Researcher: The target is a DUF1659 domain-containing protein from Selenomonadaceae.

Target sequence: MARKDATSKVTLKVITGVGADGKTVYKNRTISGIAATLTDADALAVGRGFGALQKHGLSLVTRTDTAVLED

Starting minibinder: SNPDEITLYRTSPVRAVRDRRDPSRVGYLVYFRAPNDDGELESGAVLISEEGRPRFWAPADLPSLSDFEVLAQADPESVFKLIGLKPKEENQ

Modeller: Every structure and binding outcome here is computed, and nothing has been measured.

Researcher: What happens with p.Asp4Glu and p.Pro35Ile in the binder?

Modeller: Predicted binding is reduced. In the starting design, Asp4 and Pro35 make backbone hydrogen bonds to target Thr30 and Gln54, respectively. The mutant has no reliable docking position. Replacing proline may loosen the backbone facing Gln54, but the two mutations cannot be separated. The starting design remains the parent.

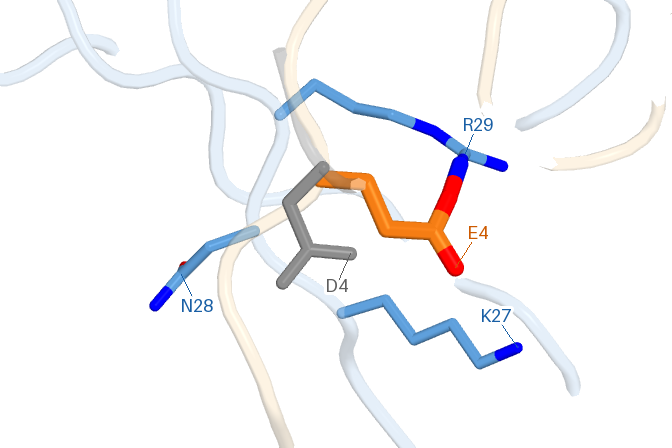
Binder p.Asp4Glu near target Lys27, Asn28 and Arg29, with the old side chain gray, the new one orange and target residues blue. Dashes in these pictures mark polar contacts in a single prediction; a bond that most other predictions lack is treated as absent in the text.

Researcher: How about p.Arg10Ile, p.Asp37Glu and p.Ser43Arg?

Modeller: They bring a large predicted gain. The binder's loop residue Asp37 already hydrogen-bonds to target Gln54 and His56. Glu37 keeps those partners, adds hydrogen bonds with Lys27 and Lys55, and lies against the whole Gln54 to His56 stretch. Elsewhere, binder Glu40 gains a salt bridge to target Lys55, and binder Pro59 meets target Ala52.

Binder position 10 has no lasting contact before or after, and position 43 only grazes target Leu53. Glutamate's extra reach is therefore a plausible explanation, though it is not isolated. All three mutations go into the new parent.

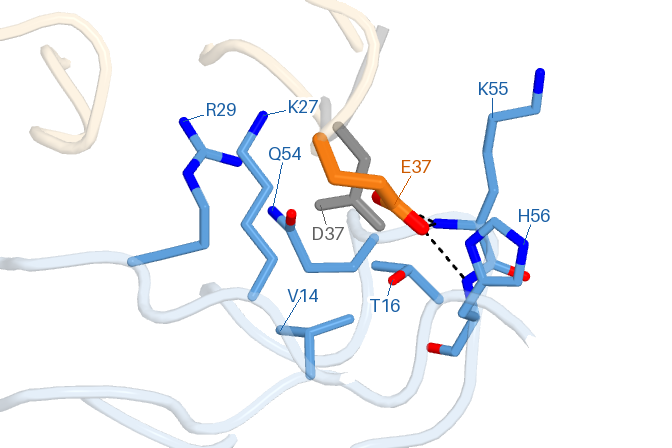
Binder p.Asp37Glu with target Lys27, Arg29, Gln54, Lys55 and His56.

Researcher: What do p.Glu40Leu and p.Leu85His do?

Modeller: Predicted binding is sharply reduced, and the complex becomes uncertain. Leucine cannot make binder Glu40's salt bridge with target Lys55, while histidine puts a polar ring where binder Leu85 rests on target Phe50. Either could be costly, and neither is kept.

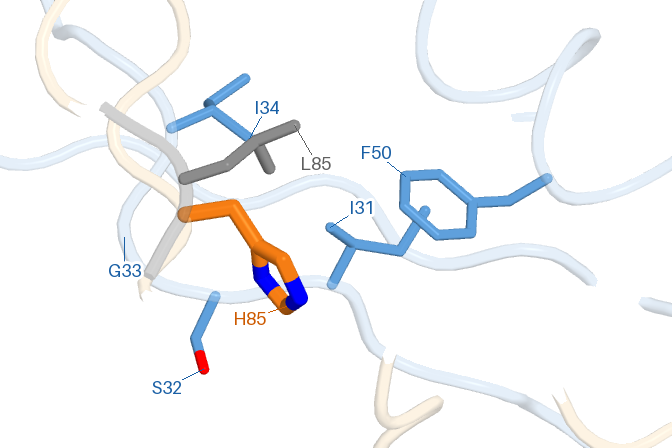
Binder p.Leu85His with target Ile31 to Ile34 and Phe50.

Researcher: And p.Pro3Ser with p.Leu8Pro, near the binder's N terminus?

Modeller: Predicted binding is improved. Binder Pro3 only brushes target Arg29, and Ser3 has no regular partner. Binder Pro8 sits against target Phe50 as Leu8 does, while binder Ile6 loses its contact with that ring. The backbone hydrogen bond to target Ala35 moves from binder Ile83 to Leu82.

Proline may steady the loop while preserving a nonpolar contact, but the contacts give no clear explanation. This mutant becomes the parent.

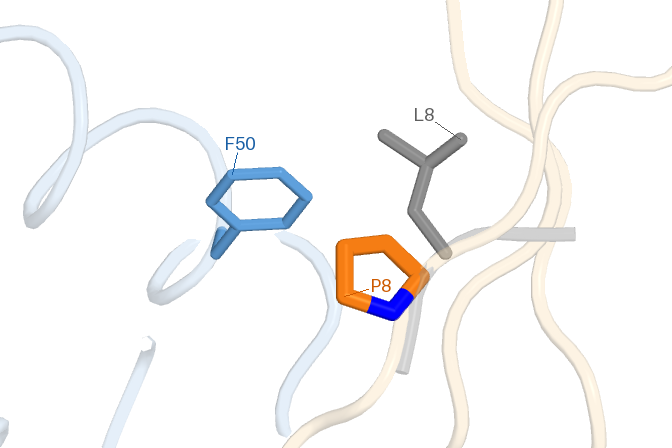
Binder p.Leu8Pro beside target Phe50.

Researcher: What comes of p.Asp4Ala and p.Ile6Leu in the same loop?

Modeller: A large predicted loss. Both binder positions keep their backbone bonds to target Thr30, and Leu6 covers target Arg29 and Ile31 as Ile6 does. Binder Ala4 and Asn2 even add backbone bonds to target Asn28.

However, binder Glu37 now forms a salt bridge with target Arg29 and stops packing against Gln54. Binder Pro35 and Asn36 also lose their contacts with target Gln54 and Lys55, respectively. The new contacts may not compensate for that weakened patch. The parent stays.

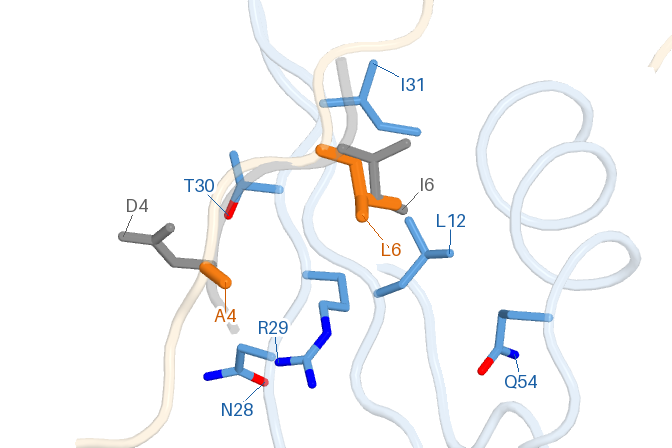
Binder p.Asp4Ala and p.Ile6Leu with target Asn28 to Ile31 and Gln54.

Researcher: How does the parent respond to p.Phe32Leu, p.Asn36Tyr and p.Arg43Trp?

Modeller: Predicted binding is greatly reduced, with no dependable arrangement of the two chains. On one binder strand, Phe32 covers target Phe50 and Leu53, and Asn36 touches target Lys55. Arg43, on the next strand, hardly reaches target Leu53. Leucine may underfill the hydrophobic patch, or the two new aromatic rings may crowd their surroundings. All three are dropped.

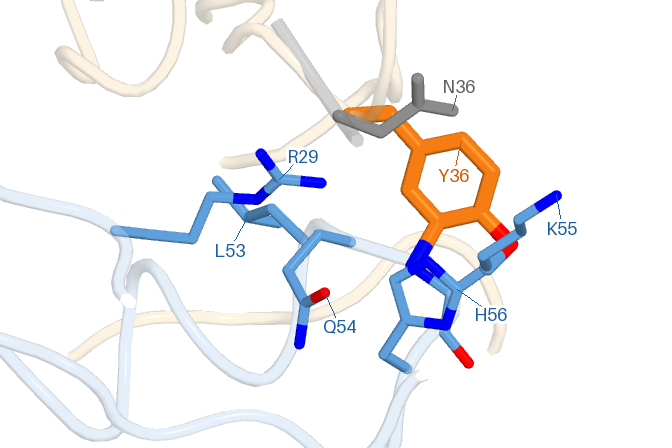
Binder p.Asn36Tyr with target Arg29 and Leu53 to His56.

Researcher: What about p.Ser3Arg, p.Ala34Gly and p.Leu85Met?

Modeller: The predicted loss is large, and the mutant cannot be placed with confidence. Binder Ser3 has no stable contact to lose, but Ala34 and Leu85 both touch target Phe50. Glycine removes a methyl group and makes a strand more flexible, while methionine is less rigid than leucine. Together they may loosen the fit around that ring, so the parent is retained.

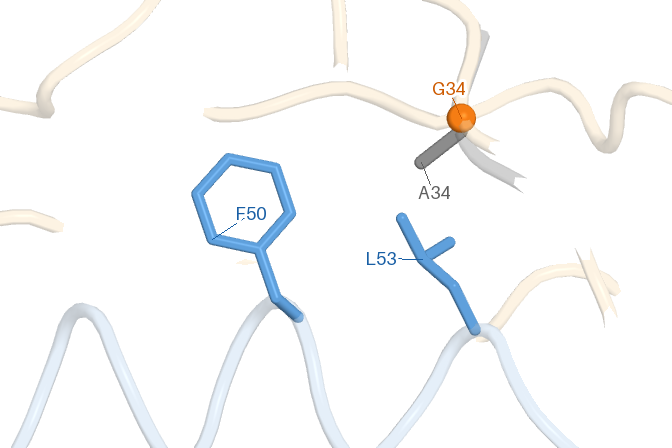
Binder p.Ala34Gly with target Phe50 and Leu53.

Researcher: What is the result of p.Glu37Tyr with p.Gly84Gln?

Modeller: Predicted binding is much reduced, and no credible complex emerges. Tyrosine replaces the binder's acidic side chain at target Gln54 to His56 with a bulky neutral ring. Binder Gly84, in a loop, skims target Ile31 to Ile34, where glutamine may lack room. Neither mutation is carried forward.

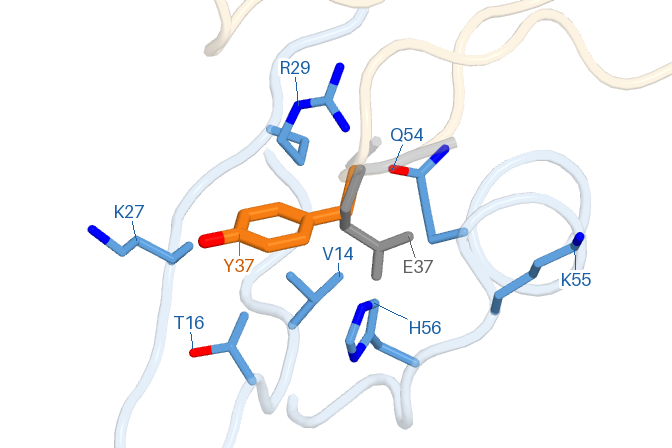
Binder p.Glu37Tyr with target Lys27, Arg29, Gln54, Lys55 and His56.

Researcher: And p.Ile6Ala, p.Glu37Ile and p.Gly52Ala?

Modeller: These give a heavy predicted loss and leave the docking unresolved. Alanine offers less surface than binder Ile6 presents to target Arg29 and Ile31. At binder position 37, isoleucine's side chain cannot hydrogen-bond to target His56. Binder Gly52 only just reaches target Leu38. The first two mutations look likelier causes, and the parent stands.

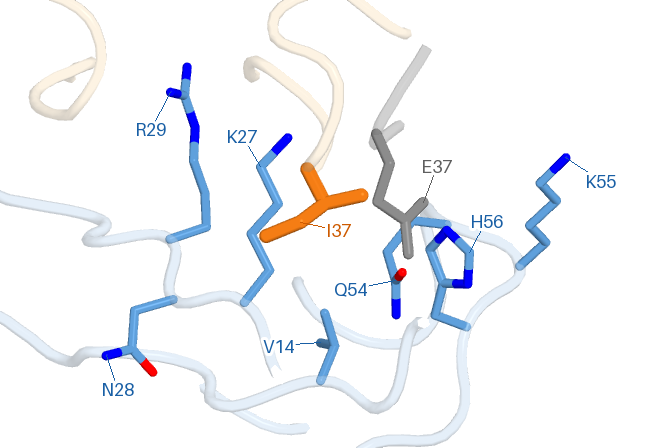
Binder p.Glu37Ile with target Lys27 to Arg29 and Gln54 to His56.

Researcher: How do p.Arg53Glu and p.Leu82Phe fare?

Modeller: Predicted binding is strongly reduced, without a trustworthy pose. Binder Arg53, on a strand, forms a salt bridge with target Asp42, so glutamate would probably turn attraction into repulsion. Binder Leu82, in the helix, bonds to target Ala35 through its backbone, which a larger side chain might displace. Both mutations are set aside.

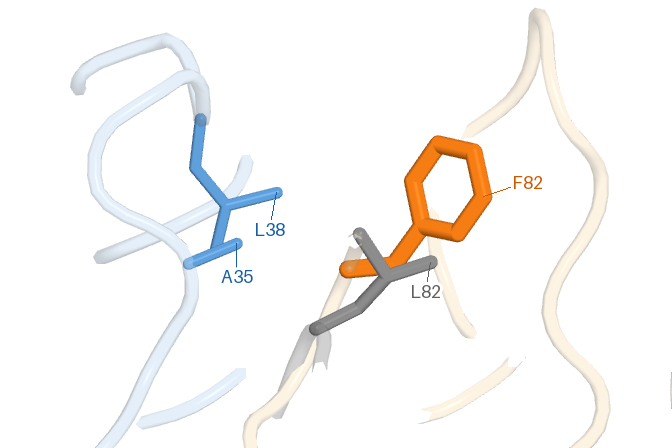
Binder p.Leu82Phe with target Ala35 and Leu38.

Researcher: What follows from p.Ser3Glu and p.Ile6Tyr?

Modeller: There is a large predicted loss, and the binder's placement is uncertain. Binder Ser3 has no consistent partner, whereas Ile6 lies on target Arg29 and Ile31 and pairs with the Thr30 backbone. Isoleucine's branched shape suits an extended backbone, and tyrosine may disturb that pairing, though the added charge could also matter. The parent is kept.

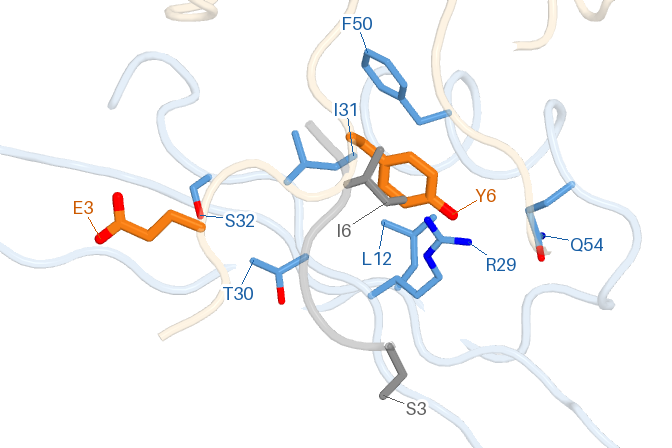
Binder p.Ser3Glu and p.Ile6Tyr with target Arg29 to Ser32 and Phe50.

Researcher: What about p.Pro8Glu with p.Phe56Met?

Modeller: Predicted binding is severely reduced, with no convincing complex. Binder Pro8 touches target Phe50, and binder Phe56 lies along the target helix at Ala45, Val46, Gly49 and Phe50. A flat ring suits the shallow surface left by alanine and glycine. Methionine probably covers it less well, while Glu8 would bring charge to a nonpolar patch. Neither is adopted.

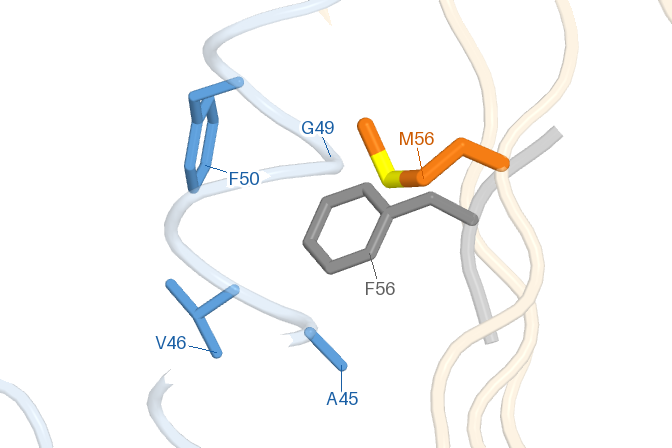
Binder p.Phe56Met laid onto the parent's pose, with target Ala45, Val46, Gly49 and Phe50.

Researcher: How does p.Asp4Glu behave alongside p.Gly52Trp?

Modeller: The pair gives a large predicted loss. Binder Glu4 keeps the backbone bond to target Thr30, adds one to Asn28 and forms a salt bridge with Arg29. Binder Ser3 and Asp38 also gain contacts, with target Thr30 and Lys55, respectively. Binder Trp52 loses glycine's faint touch on target Leu38.

These contacts do not account for the loss. Tryptophan might strain the binder where glycine fits easily. The parent stays.

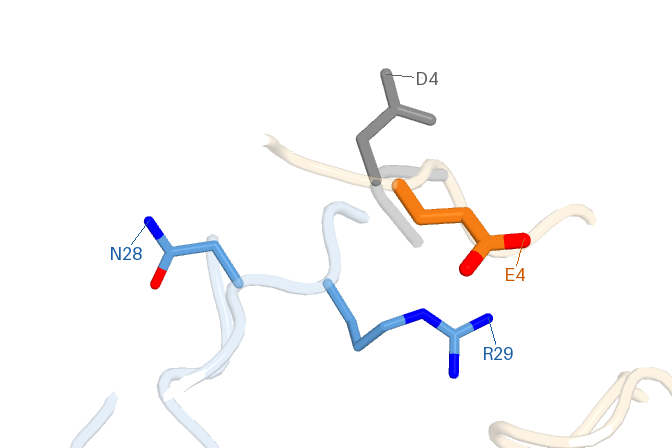
Binder p.Asp4Glu with target Asn28 and Arg29.

Researcher: And p.Asn36Tyr, p.Glu37Gln and p.Phe56Trp?

Modeller: Predicted binding is far lower, and the pose is unreliable. Binder Tyr36 adds bulk by target Lys55. Binder Gln37 keeps glutamate's length but gives up its charge beside target Lys55 and His56, and binder Trp56 may be too wide for phenylalanine's place on the target helix. No single cause can be assigned, and none is kept.

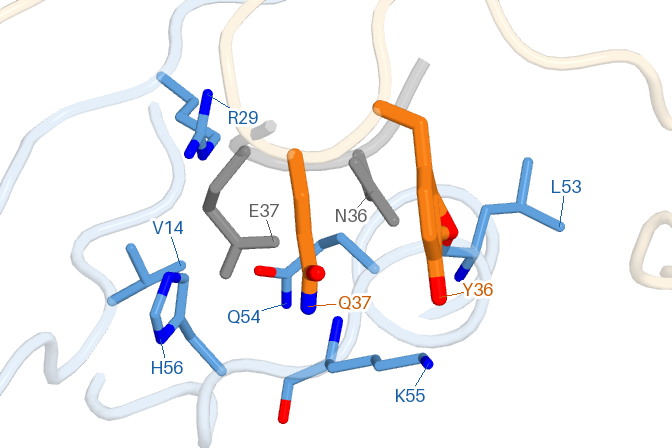
Binder p.Asn36Tyr and p.Glu37Gln with target Arg29 and Leu53 to His56.

Researcher: What do p.Glu5Asp and p.Asp38Leu do in the binder's loops?

Modeller: They cause a large predicted loss. Binder Glu5 hydrogen-bonds to target Ser32, but the shorter Asp5 merely grazes Thr30 and Ser32. Binder Leu38 rests against target Lys55 without Asp38's salt bridge. Binder Glu37 gains a contact with target Arg29, which apparently cannot offset losing two polar interactions. The parent is unchanged.

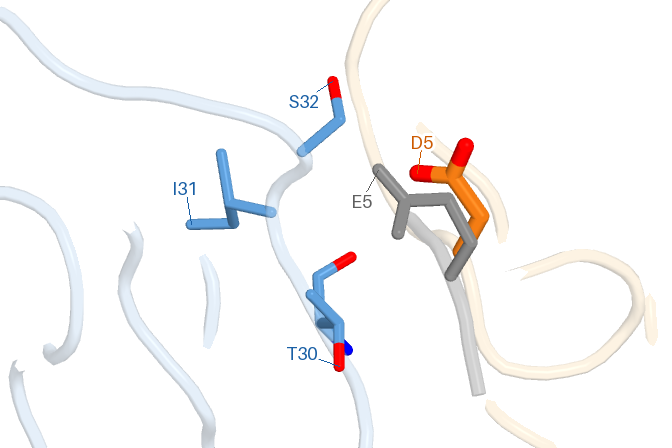
Binder p.Glu5Asp with target Thr30, Ile31 and Ser32.

Researcher: How about p.Asp4Gln, p.Ala34Leu and p.Glu37Tyr?

Modeller: Predicted binding is reduced by a wide margin. Binder Gln4 adds contacts with target Asn28 and Arg29, binder Leu34 reaches target Leu53 as well as Phe50, and binder Pro8 meets target Ile31.

But binder Tyr37 lies on target Arg29, abandoning all of glutamate's contacts with Gln54 to His56. Binder Pro35 and Asn36 let go of that loop too. Extra packing seems a poor exchange for this network, and the parent remains.

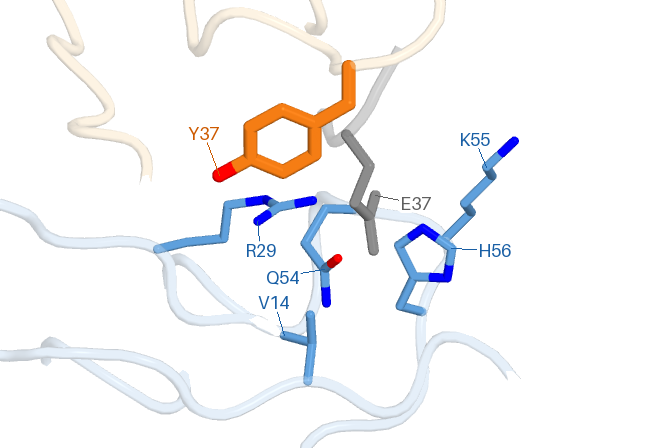
Binder p.Glu37Tyr with target Arg29, Gln54, Lys55 and His56.

Researcher: What happens with p.Lys81Leu and p.Ile83Gly in the binder's helix?

Modeller: The predicted loss is large, with no well-defined complex. Binder Lys81 lightly touches target Gly33 to Ala35, while binder Ile83 packs against target Val46. Glycine removes that hydrophobic side chain and may unsettle the helix, although Leu81 could contribute. Neither is retained.

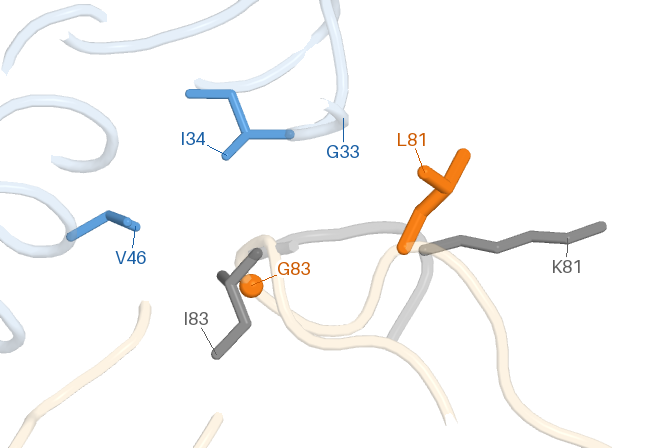
Binder p.Lys81Leu and p.Ile83Gly laid onto the parent's pose, with target Gly33, Ile34 and Val46.

Researcher: Which design is best overall?

Modeller: The one carrying p.Pro3Ser, p.Leu8Pro, p.Arg10Ile, p.Asp37Glu and p.Ser43Arg. Its modelled interface is confident, and predicted binding is greatly improved over the start.

Final minibinder: SNSDEITPYITSPVRAVRDRRDPSRVGYLVYFRAPNEDGELERGAVLISEEGRPRFWAPADLPSLSDFEVLAQADPESVFKLIGLKPKEENQ

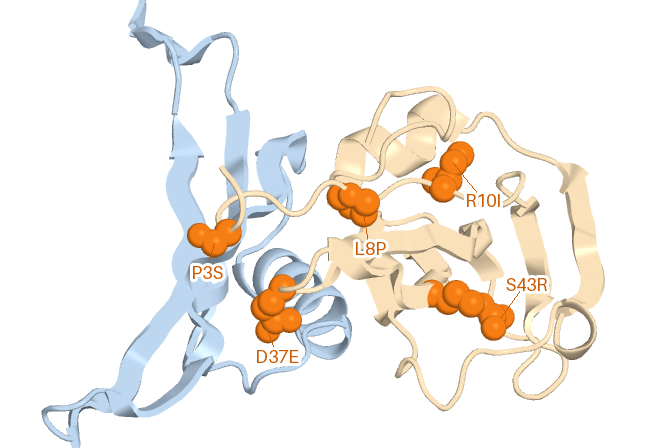
The whole final complex, with the target pale blue, the binder pale orange and side chains that differ from the start as orange spheres.

Researcher: What does this target want from a binder?

Modeller: The mutations all come in groups, so individual preferences are inferences. The predictions favor nonpolar cover for the target helix from Ala45 to Leu53. Binder Pro8, Phe32, Ala34, Phe56 and Leu85 surround target Phe50, with binder Ile83 on Val46 and Pro59 on Ala52 and Leu53.

Around that patch, they favor acidic binder residues at target Gln54 to His56, namely Glu37 and Asp38, and a positive binder Arg53 opposite target Asp42. Along the target strand, they favor binder Asp4 and Ile6 pairing with the Thr30 backbone, and Glu5 long enough to reach Ser32. The backbones of binder Pro35 and Leu82 hold target Gln54 and Ala35, respectively.

The predictions argue against removing or reversing those charges, putting polar groups against target Phe50, trimming the hydrophobic anchors, or enlarging binder Gly52 and Gly84. They also disfavor designs that gain contacts near target Asn28 and Arg29 while loosening the hold on Gln54 to His56.